# Reading a nanobody interface with a DsrE/DsrF-like protein

The target, a DsrE/DsrF-like family protein from Eubacteriales: MELMKVVFHINEIDKWKTVLANTNNFIKDIGKENVKVEIVANGAAVLIFATSDQNKKNIEIDEISRLSTIGVKINLCKNSLIGFDINDTTLPEYTEVVPSAITKLVKLQMEGYAYIKP

The starting binder, a nanobody of 121 residues: QVQLVESGGGMVQPGGSLRLSCAASGFTFDDYFMSWVRRAPGKGPEWVSVIIEQYNIISYADSVEGRFTISRDNAKNTLYLQMNSLKPEDTALYYCARGIIRDDYVELDYWGQGTQVTVSS

Modelled complex:
Amino acid sequence: MELMKVVFHINEIDKWKTVLANTNNFIKDIGKENVKVEIVANGAAVLIFATSDQNKKNIEIDEISRLSTIGVKINLCKNSLIGFDINDTTLPEYTEVVPSAITKLVKLQMEGYAYIKP
Amino acid sequence: QVQLVESGGGMVQPGGSLRLSCAASGFTFDDYFMSWVRRAPGKGPEWVSVIIEQYNIISYADSVEGRFTISRDNAKNTLYLQMNSLKPEDTALYYCARGIIRDDYVELDYWGQGTQVTVSS
């Protein structure tokens, strides 16, 4: 069975809950061994990973971490991080910083990922 | 009528180079982004490279990055692919394709007939 590949695009911080739910449902419905999922966040969506003063537990951060352990790739736009003065070194190890969200989104779609922006 | 005509394919030994061309006609070339896609024997299409001038994007599949260079000449309505350091796994039918981008969604909407590239000793 060929992999079903999906990229979720988030550019608003309020969309994380919906995207994480959709990702979970997709993986549950198809099976984790049959999917390849990436999330690309830009704009204010990157603020969910704001600075070390964020010592409080956050349900979405915990869920993002859990999804990364089962193979979901978490991509953050460098231009957005710079725009919000977020230092790469403060980000969780599982995140990948990409030069720009649009370039990553284009590349994934050209590689056969379905594009979803809730 | 839209036409995309590829040329420049051929047989070459590993390590060699080829330059593919794609002559476009029947549409306003500058209004569309352009891409190269290849199909190896017995396999589905594999994206190779894309150039989207509107967003200053030039991007490559990981398997060809550093070896291939996409370019376009809008005055000549021509897309190019310079292929260096060719490997046997680059053997494929190479298609020129045009595309559109809307709200971060991309689509290739017309493909040429393809030009064959064969890399073997």

The site centred on a target helix offering hydrophobic Ile102, Leu105, Val106 and Met110 among polar Thr103, Lys107, Gln109 and Glu111. Nearby lay the target's strand residues His9 and Tyr115 and its loop residue Lys117. The starting binder met this surface with its CDR2 and CDR3 loops and part of its framework.

Numbering runs sequentially along each chain rather than by an antibody scheme, and both chains have a Val106. All structures and outcomes here are computed predictions, untested by experiment. Each variant was made from the running best, initially the starting design.

## CDR2 and CDR3 against the helix

The first variant was Ile52→Gly + Ile101→Pro + Asp104→Ser. Binder Ile52 had rested on target Val106, while Ile101 grazed target Ile102 and Val106. Asp104 had lain against target Ile102 and Tyr115 and made a backbone hydrogen bond to target Gln109. Against the running best, the variant was predicted to be far worse. It could not be placed reliably on the target. Glycine removes a hydrophobic side chain and proline constrains the backbone, so either might have unsettled the loops, but no single replacement could be blamed.

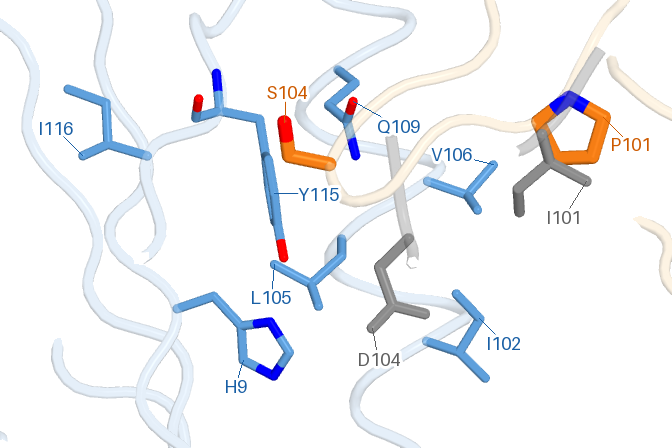
Asp104→Ser and Ile101→Pro are laid onto the earlier pose near target Ile102, Val106, Gln109 and Tyr115, with old side chains gray, new ones orange and target residues blue. In every panel, a dashed line is a polar contact in that particular model; some don't hold up in repeat predictions, and the text doesn't count them.

Next came Ile57→His + Asp104→Gly + Tyr105→Phe. Ile57 had touched target Ile102 and Thr103, Asp104 had the contacts just described, and Tyr105 had leaned on target Tyr115. The modelled interface was better than that of the running best, and all three replacements were carried forward. His57 touched only target Thr103, Gly104 kept the backbone bond, and Phe105 stayed on target Tyr115. Binder Asp103 gained packing and a salt bridge with target Lys117, while binder Asp62 lost its bridge to target Lys107. Glycine may have let CDR3 settle with Asp103 near the lysine, although this variant could not apportion the credit.

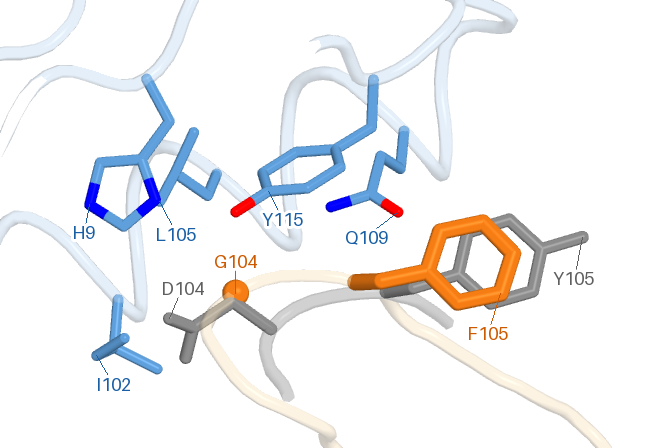
Asp104→Gly and Tyr105→Phe are shown with target Ile102, Gln109 and Tyr115.

Tyr55→Phe removed the hydroxyl from a CDR2 ring lying against target Ile102 and Thr103. The predicted interaction kept about the strength of the running best, so Tyr55 stayed. Phe55 touched only target Ile102, and binder Asp62 regained its salt bridge. The hydroxyl seemed to contribute little overall.

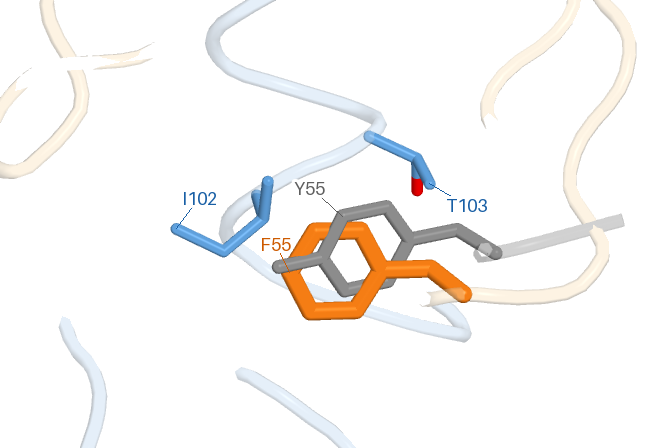
Tyr55→Phe is shown beside target Ile102 and Thr103.

## CDR3 between helix and strands

Gly104→Leu added a branched side chain where the only contact had been the backbone bond to target Gln109. The target was predicted to find this binder a looser partner, and it was set aside. Leu104 kept that bond and reached target His9, Ile102 and Leu105, while binder Trp47 and Asp62 engaged target Lys107. However, binder Asp103 lost its packing and salt bridge with target Lys117. The added bulk probably shifted the loop, at a cost the new contacts did not repay.

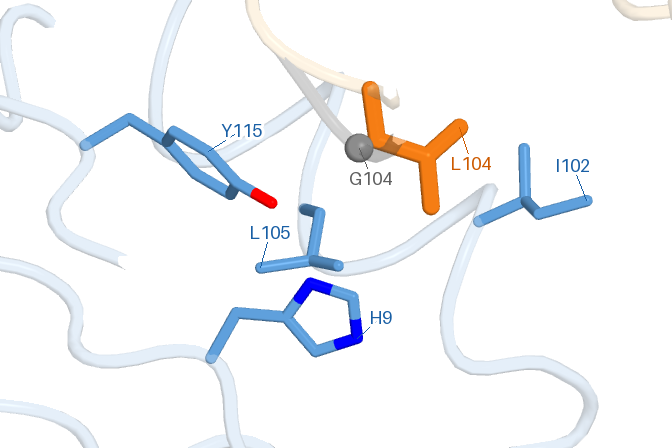
Gly104→Leu is shown among target His9, Ile102, Leu105 and Tyr115.

Phe105→Val replaced the ring resting on target Tyr115. Predicted affinity was reduced, and Phe105 was retained. Valine still touched that tyrosine, but binder Asp103 lost both its backbone hydrogen bond to target Tyr115 and its hold on target Lys117. The ring may therefore have helped to position the neighbouring stretch of loop.

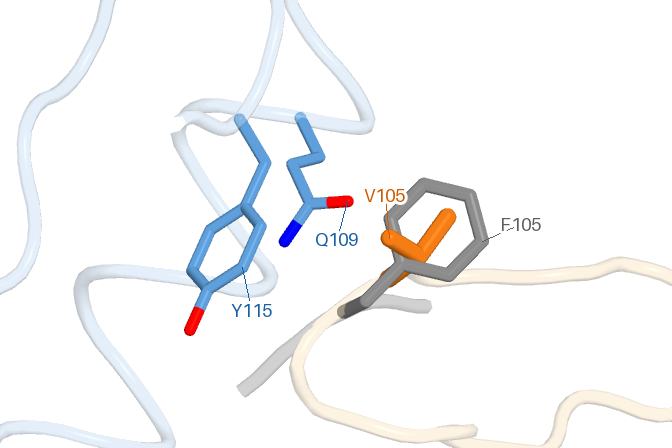
Phe105→Val is shown with target Gln109 and Tyr115.

Ile101→Lys changed a residue that only brushed target Ile102 and Val106. In the computed evaluation it hurt binding severely, and it was dropped. No dependable pose emerged. A charged group beside those hydrophobic residues would plausibly lose water without finding a partner, so even a light contact can be sensitive to chemistry.

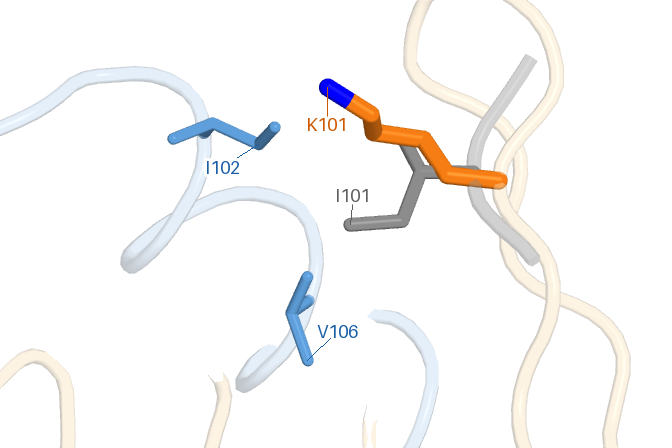
Ile101→Lys is shown near target Ile102 and Val106.

## CDR1 and the base of CDR2

Phe29→Asp altered a CDR1 residue with no consistent target contact. Compared with the running best, it was predicted to be better, and it was carried forward. Asp29 made no lasting contact either, but binder Phe33 now lay against target Val106 and Met110. The benefit was probably indirect, perhaps through a rearrangement of CDR1 that brought this ring to the helix.

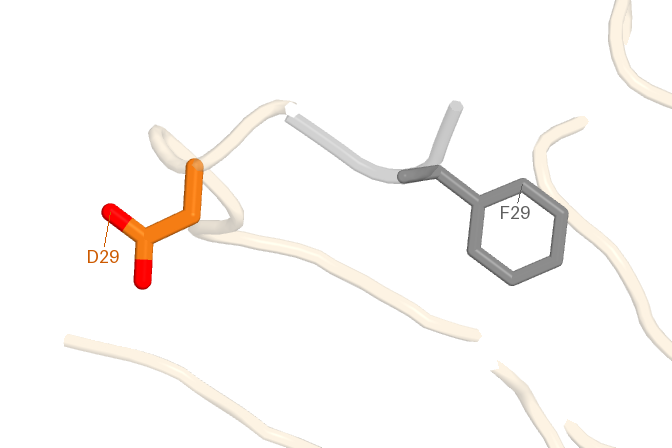
Phe29→Asp is shown with the old binder laid onto the new pose and no target residue close enough to draw.

Val50→Leu lengthened a CDR2 side chain that also lacked a steady partner on the target. The modelled interface surpassed that of the running best, and Leu50 was kept. It now reached target Met110. One extra carbon likely let it join binder Phe33, Trp47 and Leu108 around the methionine, whose flexible, nonpolar side chain suits such company.

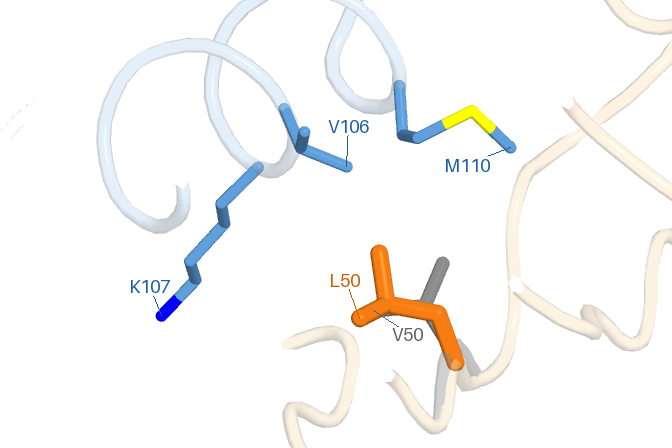
Val50→Leu is shown with target Val106, Lys107 and Met110.

## Along CDR3 and its neighbouring loops

Gly104→Asp restored the starting residue at a position whose sole contact was the backbone bond to target Gln109. The predicted interaction lost a great deal of strength against the running best, so glycine stayed. The variant had no convincing placement. Crowding or repulsion from binder Asp103 might have contributed, but the starting design had accommodated Asp104, so the penalty apparently depended on the surrounding sequence.

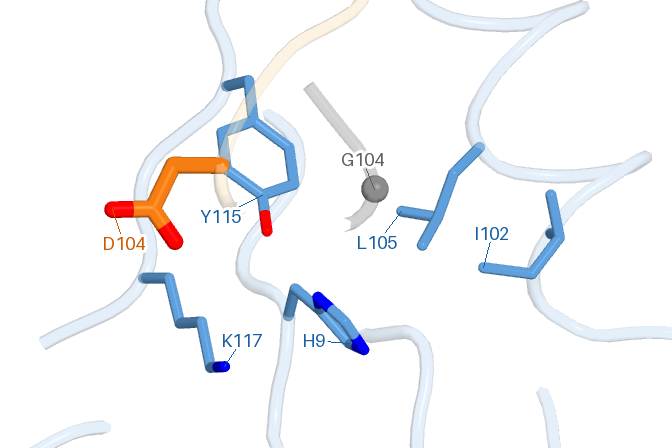
Gly104→Asp is laid onto the earlier pose near target His9, Ile102, Tyr115 and Lys117.

His57→Ile + Gly104→Lys + Val106→Ile involved two loops. His57 had touched target Thr103, and binder Val106 had rested on target Val106 and Gln109, making a backbone bond to the latter as Gly104 did. The target was expected to find this a far looser partner, and nothing was kept. Both backbone bonds survived, Ile106 matched valine's contacts, Ile57 met target Ile102, and Lys104 reached target His9, Ile102, Leu105 and Tyr115. Binder Leu50, Tyr60 and Asp62 gained contacts, but Phe33 left the helix and Trp47 lost target Glu111. Lysine in largely nonpolar surroundings was a plausible cause, though not an isolated one.

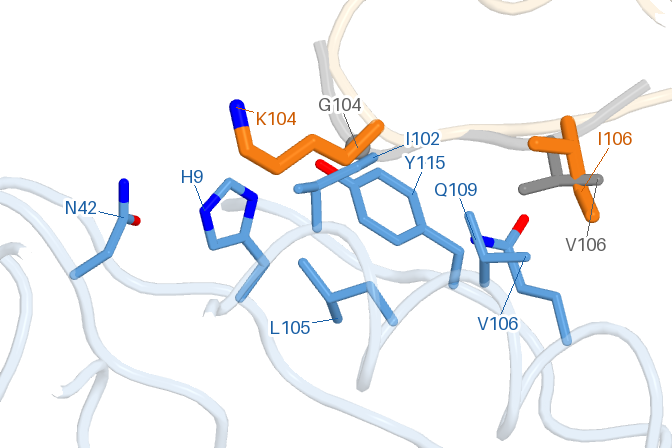
Gly104→Lys and Val106→Ile are shown with target His9, Ile102, Leu105, Val106, Gln109 and Tyr115.

Ile101→Leu moved the branch point of a side chain that by now sat against target Ile102 and Val106. Computed affinity fell, and isoleucine remained. Leucine touched the same residues, so the contacts did not explain the loss.

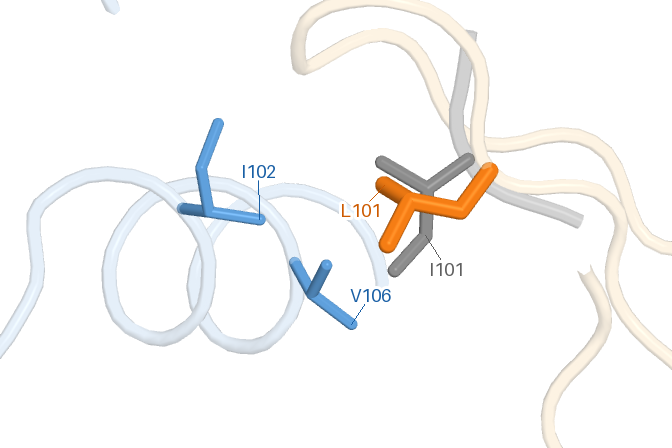
Ile101→Leu is shown beside target Ile102 and Val106.

Phe33→Pro + Asp103→Glu + Val106→Ile spanned CDR1 and CDR3. Phe33 had covered target Val106 and Met110, Asp103 had bonded to target Tyr115 and Lys117, and binder Val106 had met target Val106 and Gln109. Together the replacements greatly hurt predicted binding and were discarded. No reliable pose was found. Losing the ring, lengthening the acid or enlarging the valine could each have disturbed the fit.

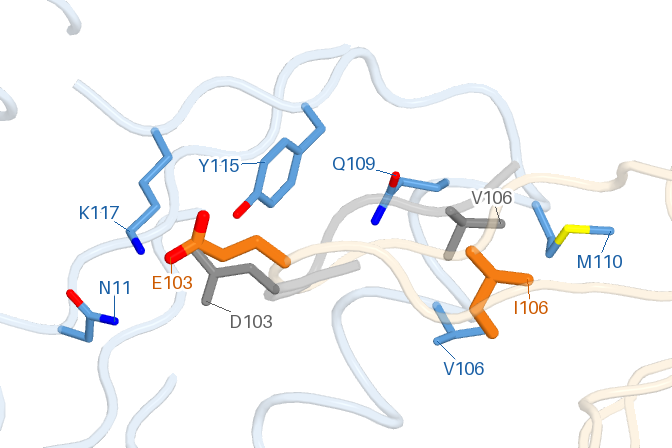
Asp103→Glu and Val106→Ile are laid onto the earlier pose near target Val106, Gln109, Tyr115 and Lys117.

Phe105→Tyr returned a hydroxyl to the ring on target Tyr115. Beside the running best, it was predicted to be roughly equivalent, and Phe105 stayed. Tyrosine made the same contact, suggesting that either ring served and that the earlier Tyr105→Phe had contributed little.

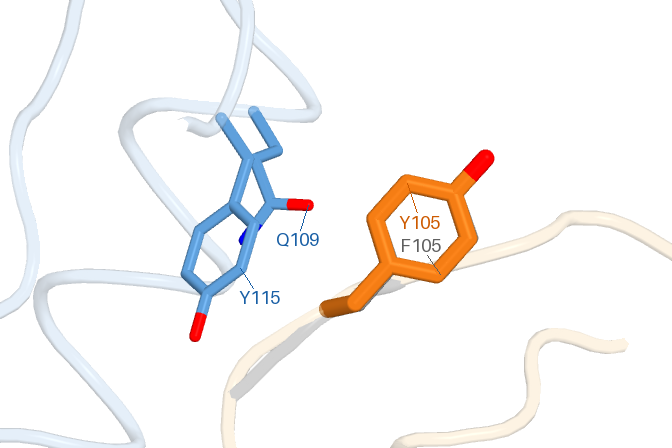
Phe105→Tyr is shown with target Gln109 and Tyr115.

Phe33→Arg + Ile101→Val + Asp103→Ile replaced the ring on target Val106 and Met110, the isoleucine on target Ile102 and Val106, and the acid bonded to target Tyr115 and Lys117. The modelled interface was far worse than that of the running best, which stood. The binder's position was left uncertain. Placing charge at a hydrophobic contact while removing it from a salt bridge probably mismatched both surfaces, though the three effects could not be separated.

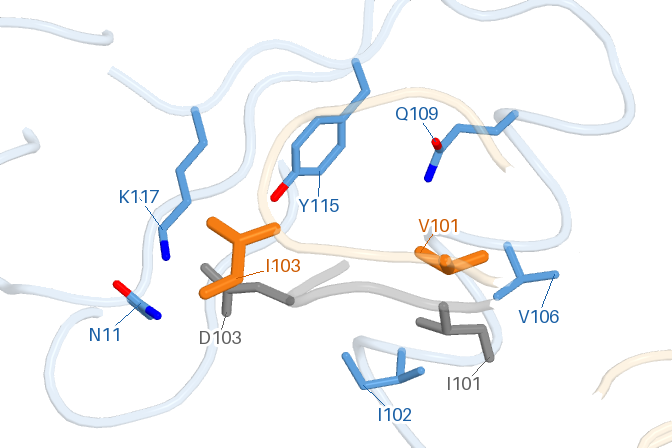
Asp103→Ile and Ile101→Val are laid onto the earlier pose near target Ile102, Val106, Tyr115 and Lys117.

Val106→Asn put an amide at the binder position that touched target Val106 and Gln109 and made a backbone bond to the latter. The computed interaction was much weaker than the running best's, so valine was retained. No trustworthy pose remained. Asparagine is close to valine in size, so its polarity was the likelier problem.

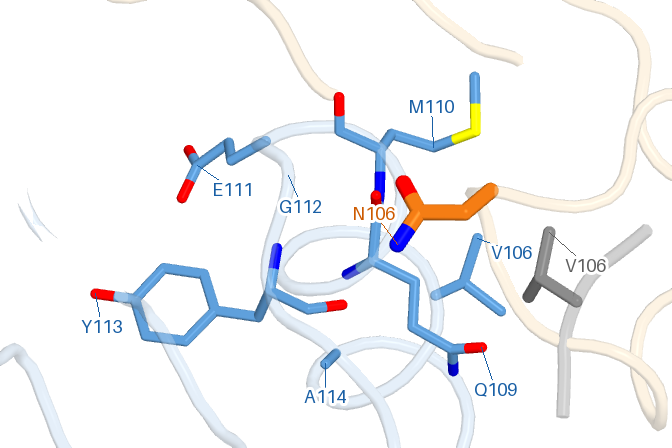
Binder Val106→Asn is laid onto the earlier pose near target Val106, Gln109 and Met110.

Gly104→Met placed a flexible, nonpolar side chain beside the backbone bond to target Gln109. The target was predicted to find it a much looser partner, and it was not adopted. Met104 kept the bond and added contacts with target His9, Ile102, Leu105 and Tyr115, so the contacts alone did not account for the result. The loop may have needed glycine's small size or backbone freedom.

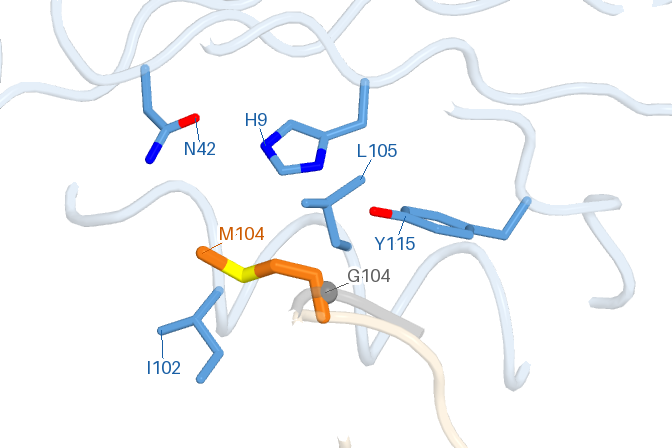
Gly104→Met is shown among target His9, Ile102, Leu105 and Tyr115.

## The whole interface

The best design overall carried Phe29→Asp + Val50→Leu + Ile57→His + Asp104→Gly + Tyr105→Phe. It was predicted to bind far better than the start, with moderate confidence in the modelled interface.

Its sequence: QVQLVESGGGMVQPGGSLRLSCAASGFTDDDYFMSWVRRAPGKGPEWVSLIIEQYNHISYADSVEGRFTISRDNAKNTLYLQMNSLKPEDTALYYCARGIIRDGFVELDYWGQGTQVTVSS

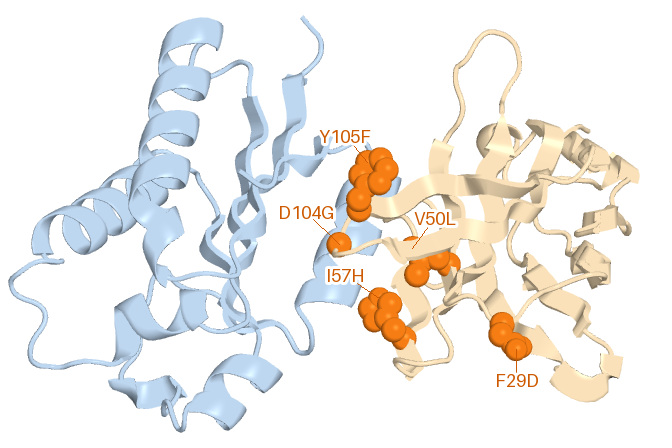
The final complex is shown with the target pale blue, the binder pale orange and the side chains that differ from the start as orange spheres.

The predictions favored hydrophobic cover for the target helix, supplied by binder Phe33, Trp47, Leu50, Ile52, Tyr55, Ile101, Val106 and Leu108. Phenylalanine served about equally at binder position 55, and Asp29 appeared to help from outside the interface. In CDR3, they favored Asp103 paired with target Lys117, glycine at 104, an aromatic ring at 105 against target Tyr115, and backbone bonds from 104 and 106 to target Gln109.

They argued against lysine or even leucine at binder position 101, valine at 105 and asparagine at 106. At 104, every single replacement of glycine lowered predicted binding, including those that touched more of the target.